Q: What is the starting design, and how does it sit? It is a nanobody against the transcriptional repressor KstR2 from Oceanospirillales, with each chain numbered sequentially.

Target: MSDTVAIRPPAAAIDEQSPRERLLMAAASLFRSKGYDRTTVRDIANEVGILSGSIFHHFRNKDEILRAVMADCVDTLLINMDKALASAQTPEQRLRAMIRCELESILGEQGNALTVLVFEWRALSEESKTSLLASRSQYEQLWHHELQLAEDAGLVKESIDPLILRRFLGGALYWTTHWYQSDGDYNIDQLTEQAMALVMK

Nanobody: QVQLAESGGGLVQPGGSLRLSCSASGGTSRIRVMGWYRQAPGKQRELVASILMLETKPTNYADSVKGRFTISRDNVEKRVYLEMNNLKPEDTAVYYCNASAGSDHYWGQGTQVTVSS

Computed backbone of the complex, before any changes:
């Protein structure tokens, strides 16, 4: 399914990160580029320059690594969305803030992890899915809540199921990783306005 | 390390009500989401309700409990409640509190809810 190019983290962020953080960033990058099934614990260890056995001081197996990548991503997304929504008043302002926030996440340091969260969910064990379900559902509930408010305010087409709208929008925002260039014709704010134009009636 | 303690389970007749409580202690400042799962005999554990422990407060419910169950919170004390009304025999299960704190997830020991005449 996913064959997109993984986003490489900034060098400064790598130097300041804990060993655990470096491991999770490498794992997210490999899961995105090779897929979960084809990525081994050894691949991850090699990417960060440690022995494979050292990974097991942090994680029991590959499923726990995948879960941690996703859990950390959801935690960061929830914090960032909460901040973005706190500064926005109207349903239109809140929808704009959420789109901008998700685009920044997709195109920034969380891009690999977010891609993994969206496209590798089925690879999690049932135990790991269960443990993440509440937090992942809350992130999606933020979207559903705000899209429903936007619909109630007459901002989006009533003929589109908000669940489906969210999924189309998520896919469209994700696809920017394939063509967006930060030094191109559009900055994130301008891209956000284009996405708003697509979603609003 | 977060520790979760549930209370409020018990035996109740169909149509009755119960209120579950879950309190979190230890490293609680990192808690983002709290919620309730349940597991009936022979079934998988399922999400019942969750609530965001941040400024924005959306709640989430399983379809089978909407309109009958209400989740609420005390964000200062990191405590959540589940008000269960109009209980049915299919609500019989062990109810587990869950918390998400950073990349970590925590479970309580569970409290039994039995709906039987």
């Amino acid at each position: 399914m996913s064959d997109t190019v993984a986003i490489r983290p900034p060098a400064a962020a790598i130097d300041e990160q804990s060993p655990r953080e470096r491991l999770l960033m490498a794992a997210a990058s490999l899961f995105r580029s090779k897929g979960y099934d084809r990525t081994t614990v050894r691949d991850i260890a090699n990417e960060v320059g440690i022995l494979s056995g050292s990974i097991f001081h942090h994680f029991r197996n590959k499923d726990e690594i995948l879960r941690a990548v996703m859990a950390d991503c959801v935690d960061t997304l929830l914090i960032n969305m909460d901040k973005a929504l706190a500064s926005a008043q109207t349903p239109e302002q809140r929808l704009r803030a959420m789109i901008r926030c998700e685009l920044e996440s997709i195109l920034g340091e969380q891009g690999n992890a977010l891609t993994v969260l969206v496209f590798e969910w089925r690879a999690l064990s049932e135990e790991s899915k269960t443990s993440l379900l509440a937090s992942r559902s809350q992130y999606e509930q933020l979207w559903h809540h705000e899209l429903q408010l936007a619909e109630d305010a007459g901002l989006v087409k009533e003929s589109i199921d908000p669940l489906i709208l969210r999924r189309f929008l998520g896919g469209a925002l994700y696809w920017t990783t394939h063509w967006y260039q930060s030094d191109g014709d559009y900055n994130i704010d301008q891209l956000t306005e284009q996405a708003m134009a697509l979603v609003m009636k | 390390q977060v520790q979760l303690a549930e209370s409020g389970g018990g035996l109740v007749q169909p149509g009755g009500s119960l209120r579950l409580s879950c309190s979190a202690s230890g490293g609680t400042s990192r808690i983002r989401v709290m919620g309730w799962y349940r597991q009936a005999p022979g079934k998988q554990r399922e999400l019942v309700a969750s609530i965001l422990m941040l400024e924005t407060k959306p709640t989430n419910y399983a379809d089978s409990v909407k309109g009958r169950f209400t989740i609420s919170r005390d964000n200062v004390e990191k405590r959540v409640y589940l008000e269960m009304n109009n209980l049915k025999p299919e609500d019989t299960a062990v109810y587990y509190c869950n918390a998400s704190a950073g990349s970590d997830h925590y479970w309580g020991q569970g409290t039994q809810v039995t709906v039987s005449s």

A: It lies across target helices. CDR1 reaches the target's D75, I79 and A134, CDR2 covers L78, D82, Q138 and L142, and CDR3 meets R20, D72 and S131. Framework residues rest around the target's T130 and A134. All structures and outcomes here are computed, with no experimental measurement behind them. Each trial swaps nanobody residues in the template, the best design so far.

Q: What does T to V at position 56 do?

A: Predicted affinity decreases. In CDR2, T56 hydrogen-bonds to target D82 through both backbone and side chain. Valine keeps the backbone bond and the packing against target L85, but lacks the hydroxyl that probably suits the acid.

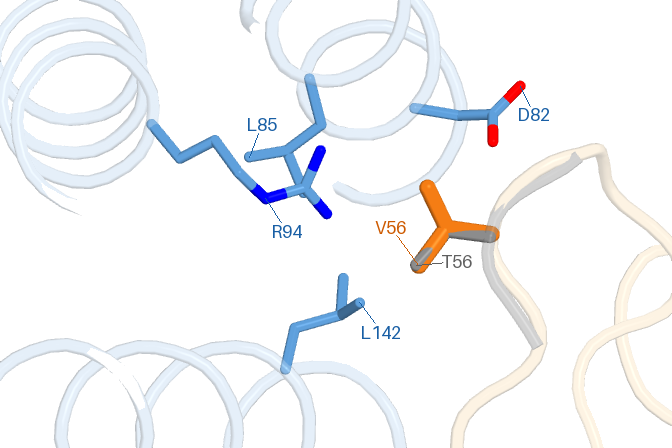
T to V at position 56 near target D82 and L85, with the old side chain gray, the new one orange and target residues blue. Here and below, any dashes link polar atoms that lie close in one sampled model; the text follows the consensus of the predictions, so the two can differ.

Q: And S to G at position 50?

A: The calculation strongly disfavors it. S50 in CDR2 rests against target A134 and hydrogen-bonds to Q138. Glycine retains only the backbone bond, suggesting that the small polar side chain matters.

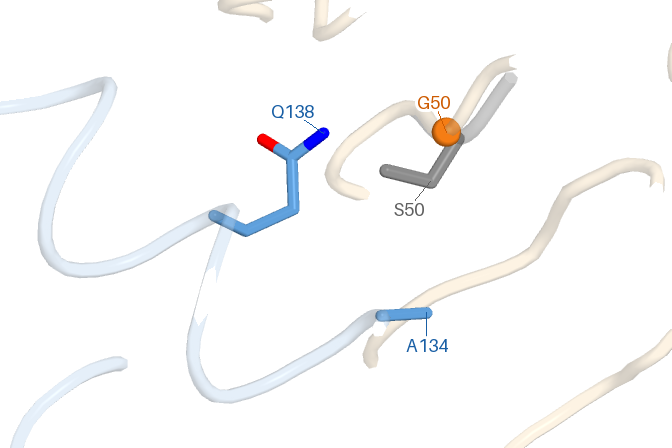
S to G at position 50, with target A134 and Q138.

Q: What about L to W at position 52 with L to P at position 54?

A: Predicted affinity is far lower, and no reliable pose emerges. Both leucines cover target L78, with L52 also reaching Q138 and L142. Tryptophan may crowd this patch or proline may bend CDR2; the pair cannot separate them.

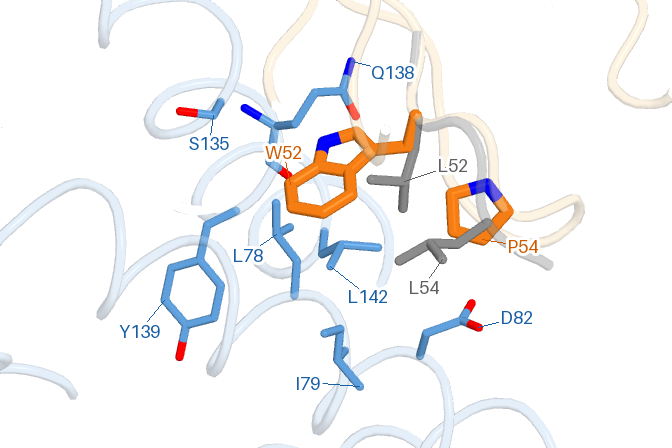
L to W at position 52 and L to P at position 54, overlaid on the earlier pose near target L78, D82 and L142.

Q: L to P at position 52, alone?

A: Predicted affinity drops sharply, leaving the placement uncertain. Proline restricts the backbone and probably cannot fill leucine's space among target L78, Q138 and L142.

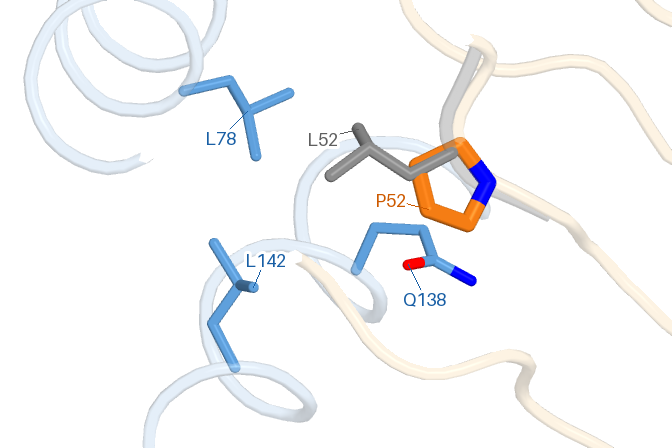
L to P at position 52, overlaid on the earlier pose with target L78, Q138 and L142.

Q: How does V to I at position 33 fare?

A: It is heavily disfavored by the calculation, with no dependable pose. V33 in CDR1 nestles against target A134, S135 and Q138, where even an extra methyl group may not fit.

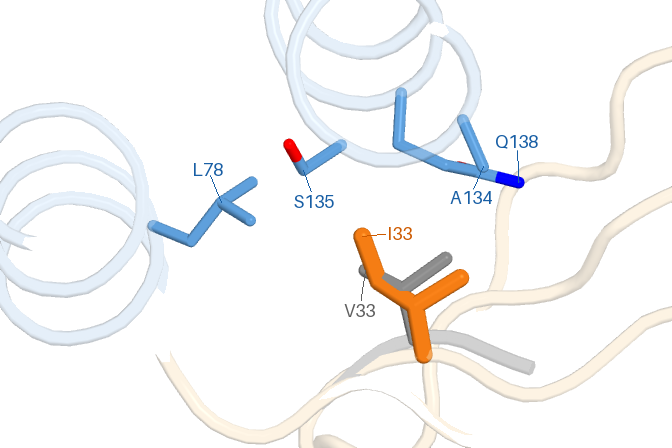
V to I at position 33, with target A134, S135 and Q138.

Q: And I to R at position 51?

A: Predicted affinity is much lower, and the pose is unresolved. I51 only grazes target Q138, so contacts explain little. This position usually faces the nanobody's core, where a charge could disturb CDR2.

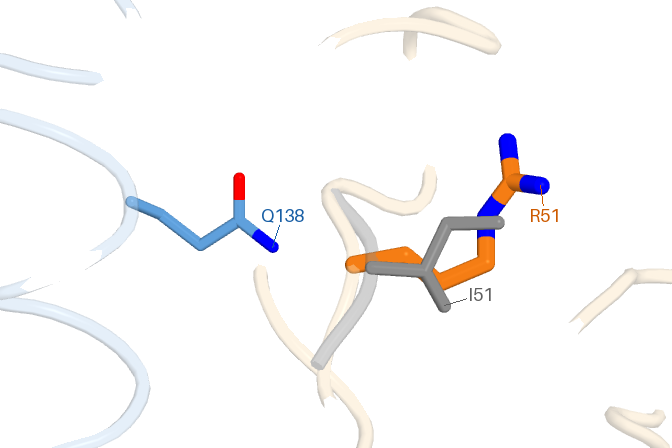
I to R at position 51, with target Q138.

Q: What comes of N to A at position 98?

A: Predicted affinity increases, and this becomes the template. N98, at the base of CDR3, merely brushes target S131, and alanine makes no lasting contact. The benefit may be indirect: the nanobody's S103 gains a backbone hydrogen bond to target R67, although S50 and H105 lose some packing.

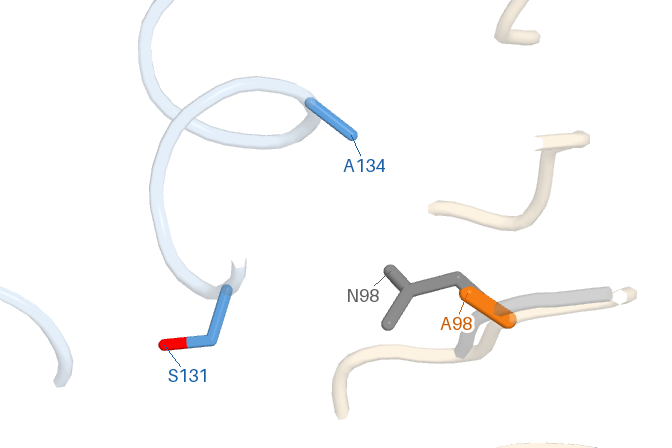
N to A at position 98, with target S131 and A134.

Q: Now V to T at position 33 with S to R at position 50?

A: The calculation strongly disfavors the pair and finds no trustworthy pose. Both original residues sit against target Q138. Threonine adds polarity and arginine considerable bulk, and either could be responsible.

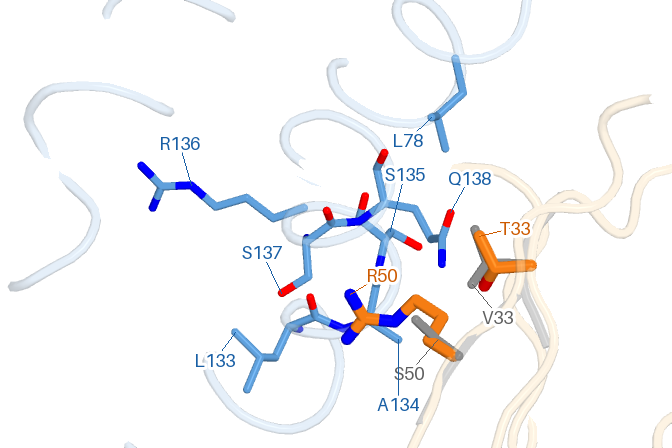
V to T at position 33 and S to R at position 50, overlaid on the earlier pose near target A134 and Q138.

Q: G to Q at position 102?

A: This is favored by the calculation and carried forward. Glutamine keeps glycine's backbone hydrogen bond to target D75 and adds packing against it. The nanobody's D104 also gains a salt bridge to target R20, hinting at a better-seated CDR3.

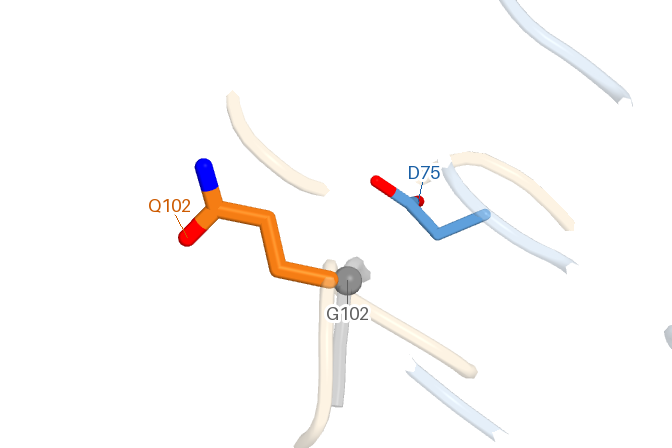
G to Q at position 102, with target D75.

Q: What about E to D at position 55?

A: Predicted affinity is essentially unchanged, so the template stays. The backbone hydrogen bond to target D82 survives, and aspartate's negative charge near that acid carries no evident net cost.

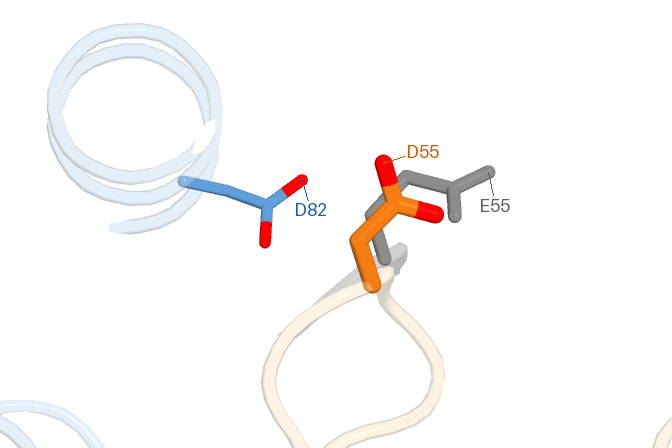
E to D at position 55, with target D82.

Q: And Q to V at position 102?

A: Predicted affinity is lower. Valine still touches target D75, but the backbone hydrogen bond disappears, as does the salt bridge from D104 to target R20. Its branched side chain may reshape the loop.

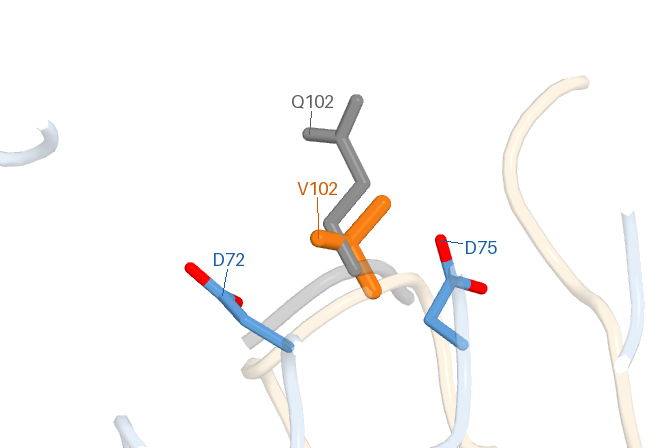
Q to V at position 102, with target D72 and D75.

Q: How about L to R at position 54 with H to S at position 105?

A: Predicted affinity falls steeply, and no pose is convincing. L54 lies against target L78 and D82, while H105 in CDR3 packs against target S131 and hydrogen-bonds to its backbone. Both sites change, so neither swap can be singled out.

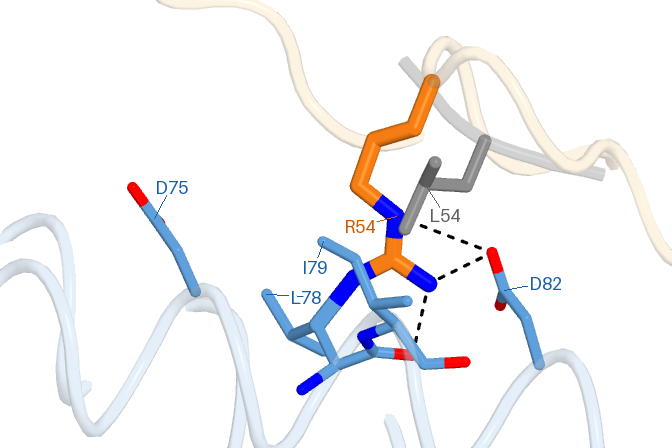
L to R at position 54, with target L78, I79 and D82.

Q: R to F at position 30 with L to D at position 54?

A: Predicted affinity is about level, and the template is retained. R30 in CDR1 hardly reaches target D75, and phenylalanine finds no stable partner. D54 gives up leucine's packing and sits near like-charged target D82, while CDR2 loses backbone bonds to D82 and Q138. New packing elsewhere on target L78 and Q138 may compensate.

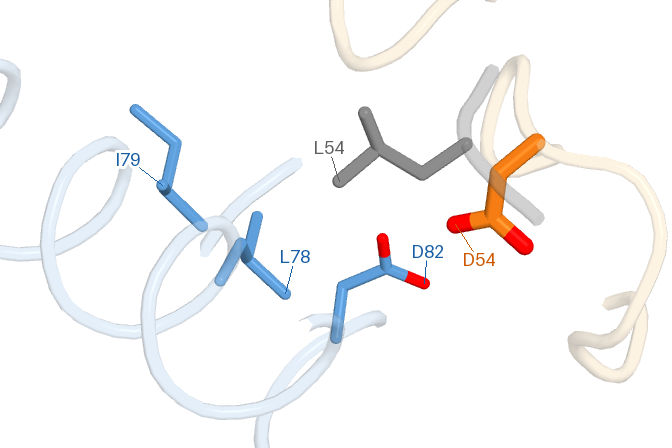
L to D at position 54, with target L78, I79 and D82.

Q: What does S to Y at position 50 give?

A: Much lower predicted affinity, without a credible pose. The ring is probably too large for serine's place against target A134 and Q138. Together with the glycine result, this suggests a tightly sized site.

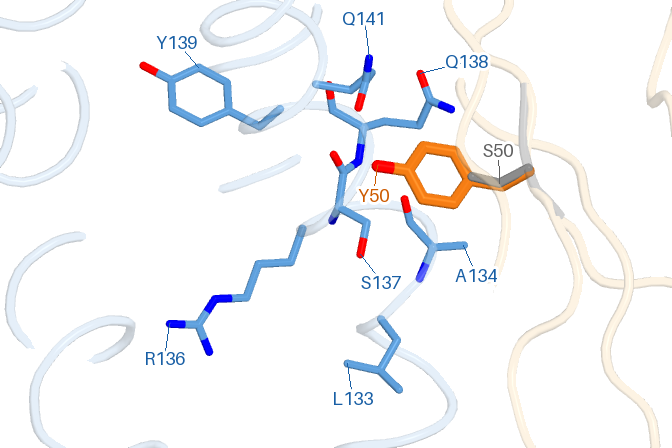
S to Y at position 50, overlaid on the earlier pose near target A134 and Q138.

Q: And R to N at position 32 with P to N at position 58?

A: Predicted affinity is higher, making this the template. In CDR1, N32 trades a salt bridge with target D75 for a hydrogen bond and still contacts I79. In CDR2, N58 keeps proline's backbone bond to target Q138 and packing against L142, and adds a side-chain bond to Q138. The nanobody's N60 also gains a hydrogen bond to target S137. The credit belongs to the pair.

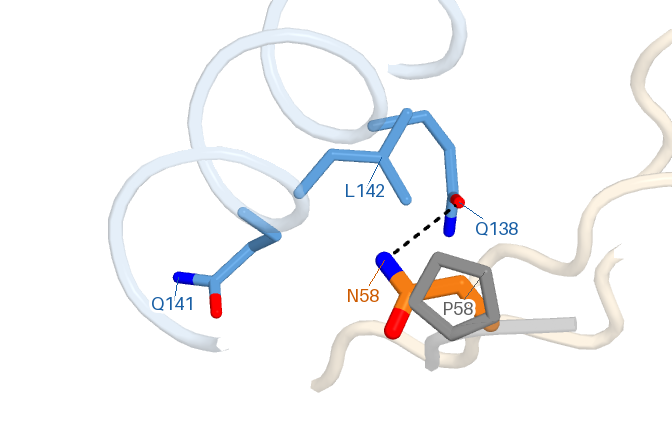
P to N at position 58, with target Q138, Q141 and L142.

Q: E to G at position 55?

A: The calculation is roughly indifferent, so glutamate stays. Glycine keeps the backbone bond to target D82. As with aspartate, the side chain seems to matter little.

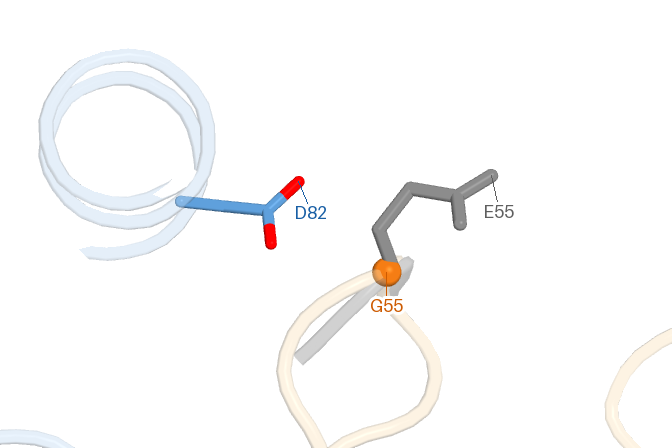
E to G at position 55, with target D82.

Q: What about Q to G at position 102?

A: Predicted affinity decreases greatly. The pose shifts, the backbone bond to target D75 is lost, and the nanobody's N32 and L54 slip off target I79. Glycine made that bond in earlier designs, so its effect apparently depends on the surrounding residues.

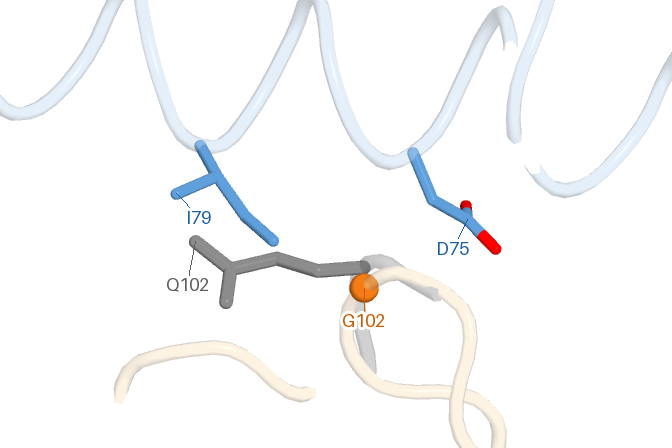
Q to G at position 102 near target D75 and I79, with the old binder overlaid on the new pose.

Q: Which design comes out best?

A: The one carrying N to A at position 98, G to Q at position 102, R to N at position 32 and P to N at position 58. Its predicted affinity is far higher than the starting design's, and its interface is modelled with confidence.

Final nanobody: QVQLAESGGGLVQPGGSLRLSCSASGGTSRINVMGWYRQAPGKQRELVASILMLETKNTNYADSVKGRFTISRDNVEKRVYLEMNNLKPEDTAVYYCAASAQSDHYWGQGTQVTVSS

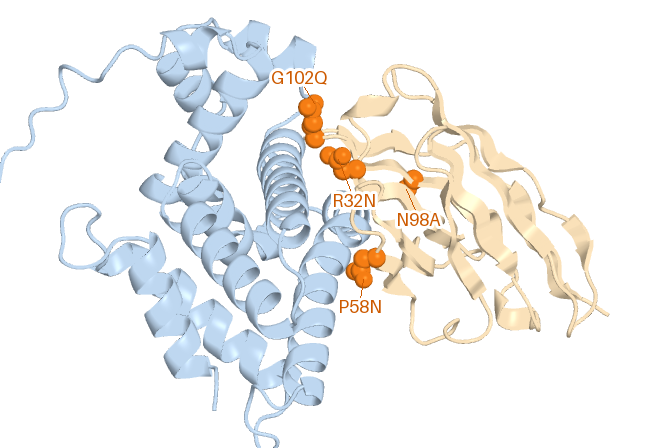
The final complex, with the target pale blue, the nanobody pale orange and side chains changed from the start as orange spheres.

Q: What does this target want from a binder?

A: The predictions favor a close fit around target A134 and Q138, with valine at nanobody position 33 and serine at 50, and leucine at 52 against target L78 and L142. They favor hydrogen-bonding partners for the target's polar groups: threonine at 56 for D82, and asparagines at 32 and 58, tested only together, for D75 and Q138. In CDR3 they prefer alanine at 98 and glutamine at 102, with the loop's backbone holding target D75 and its D104 reaching target R20.

Position 55 is tolerant, and the evidence at 54 is mixed. The predictions argue against extra bulk at 33 or 50, glycine at 50, arginine at 51, proline at 52, and valine at 56, as well as valine or glycine at 102.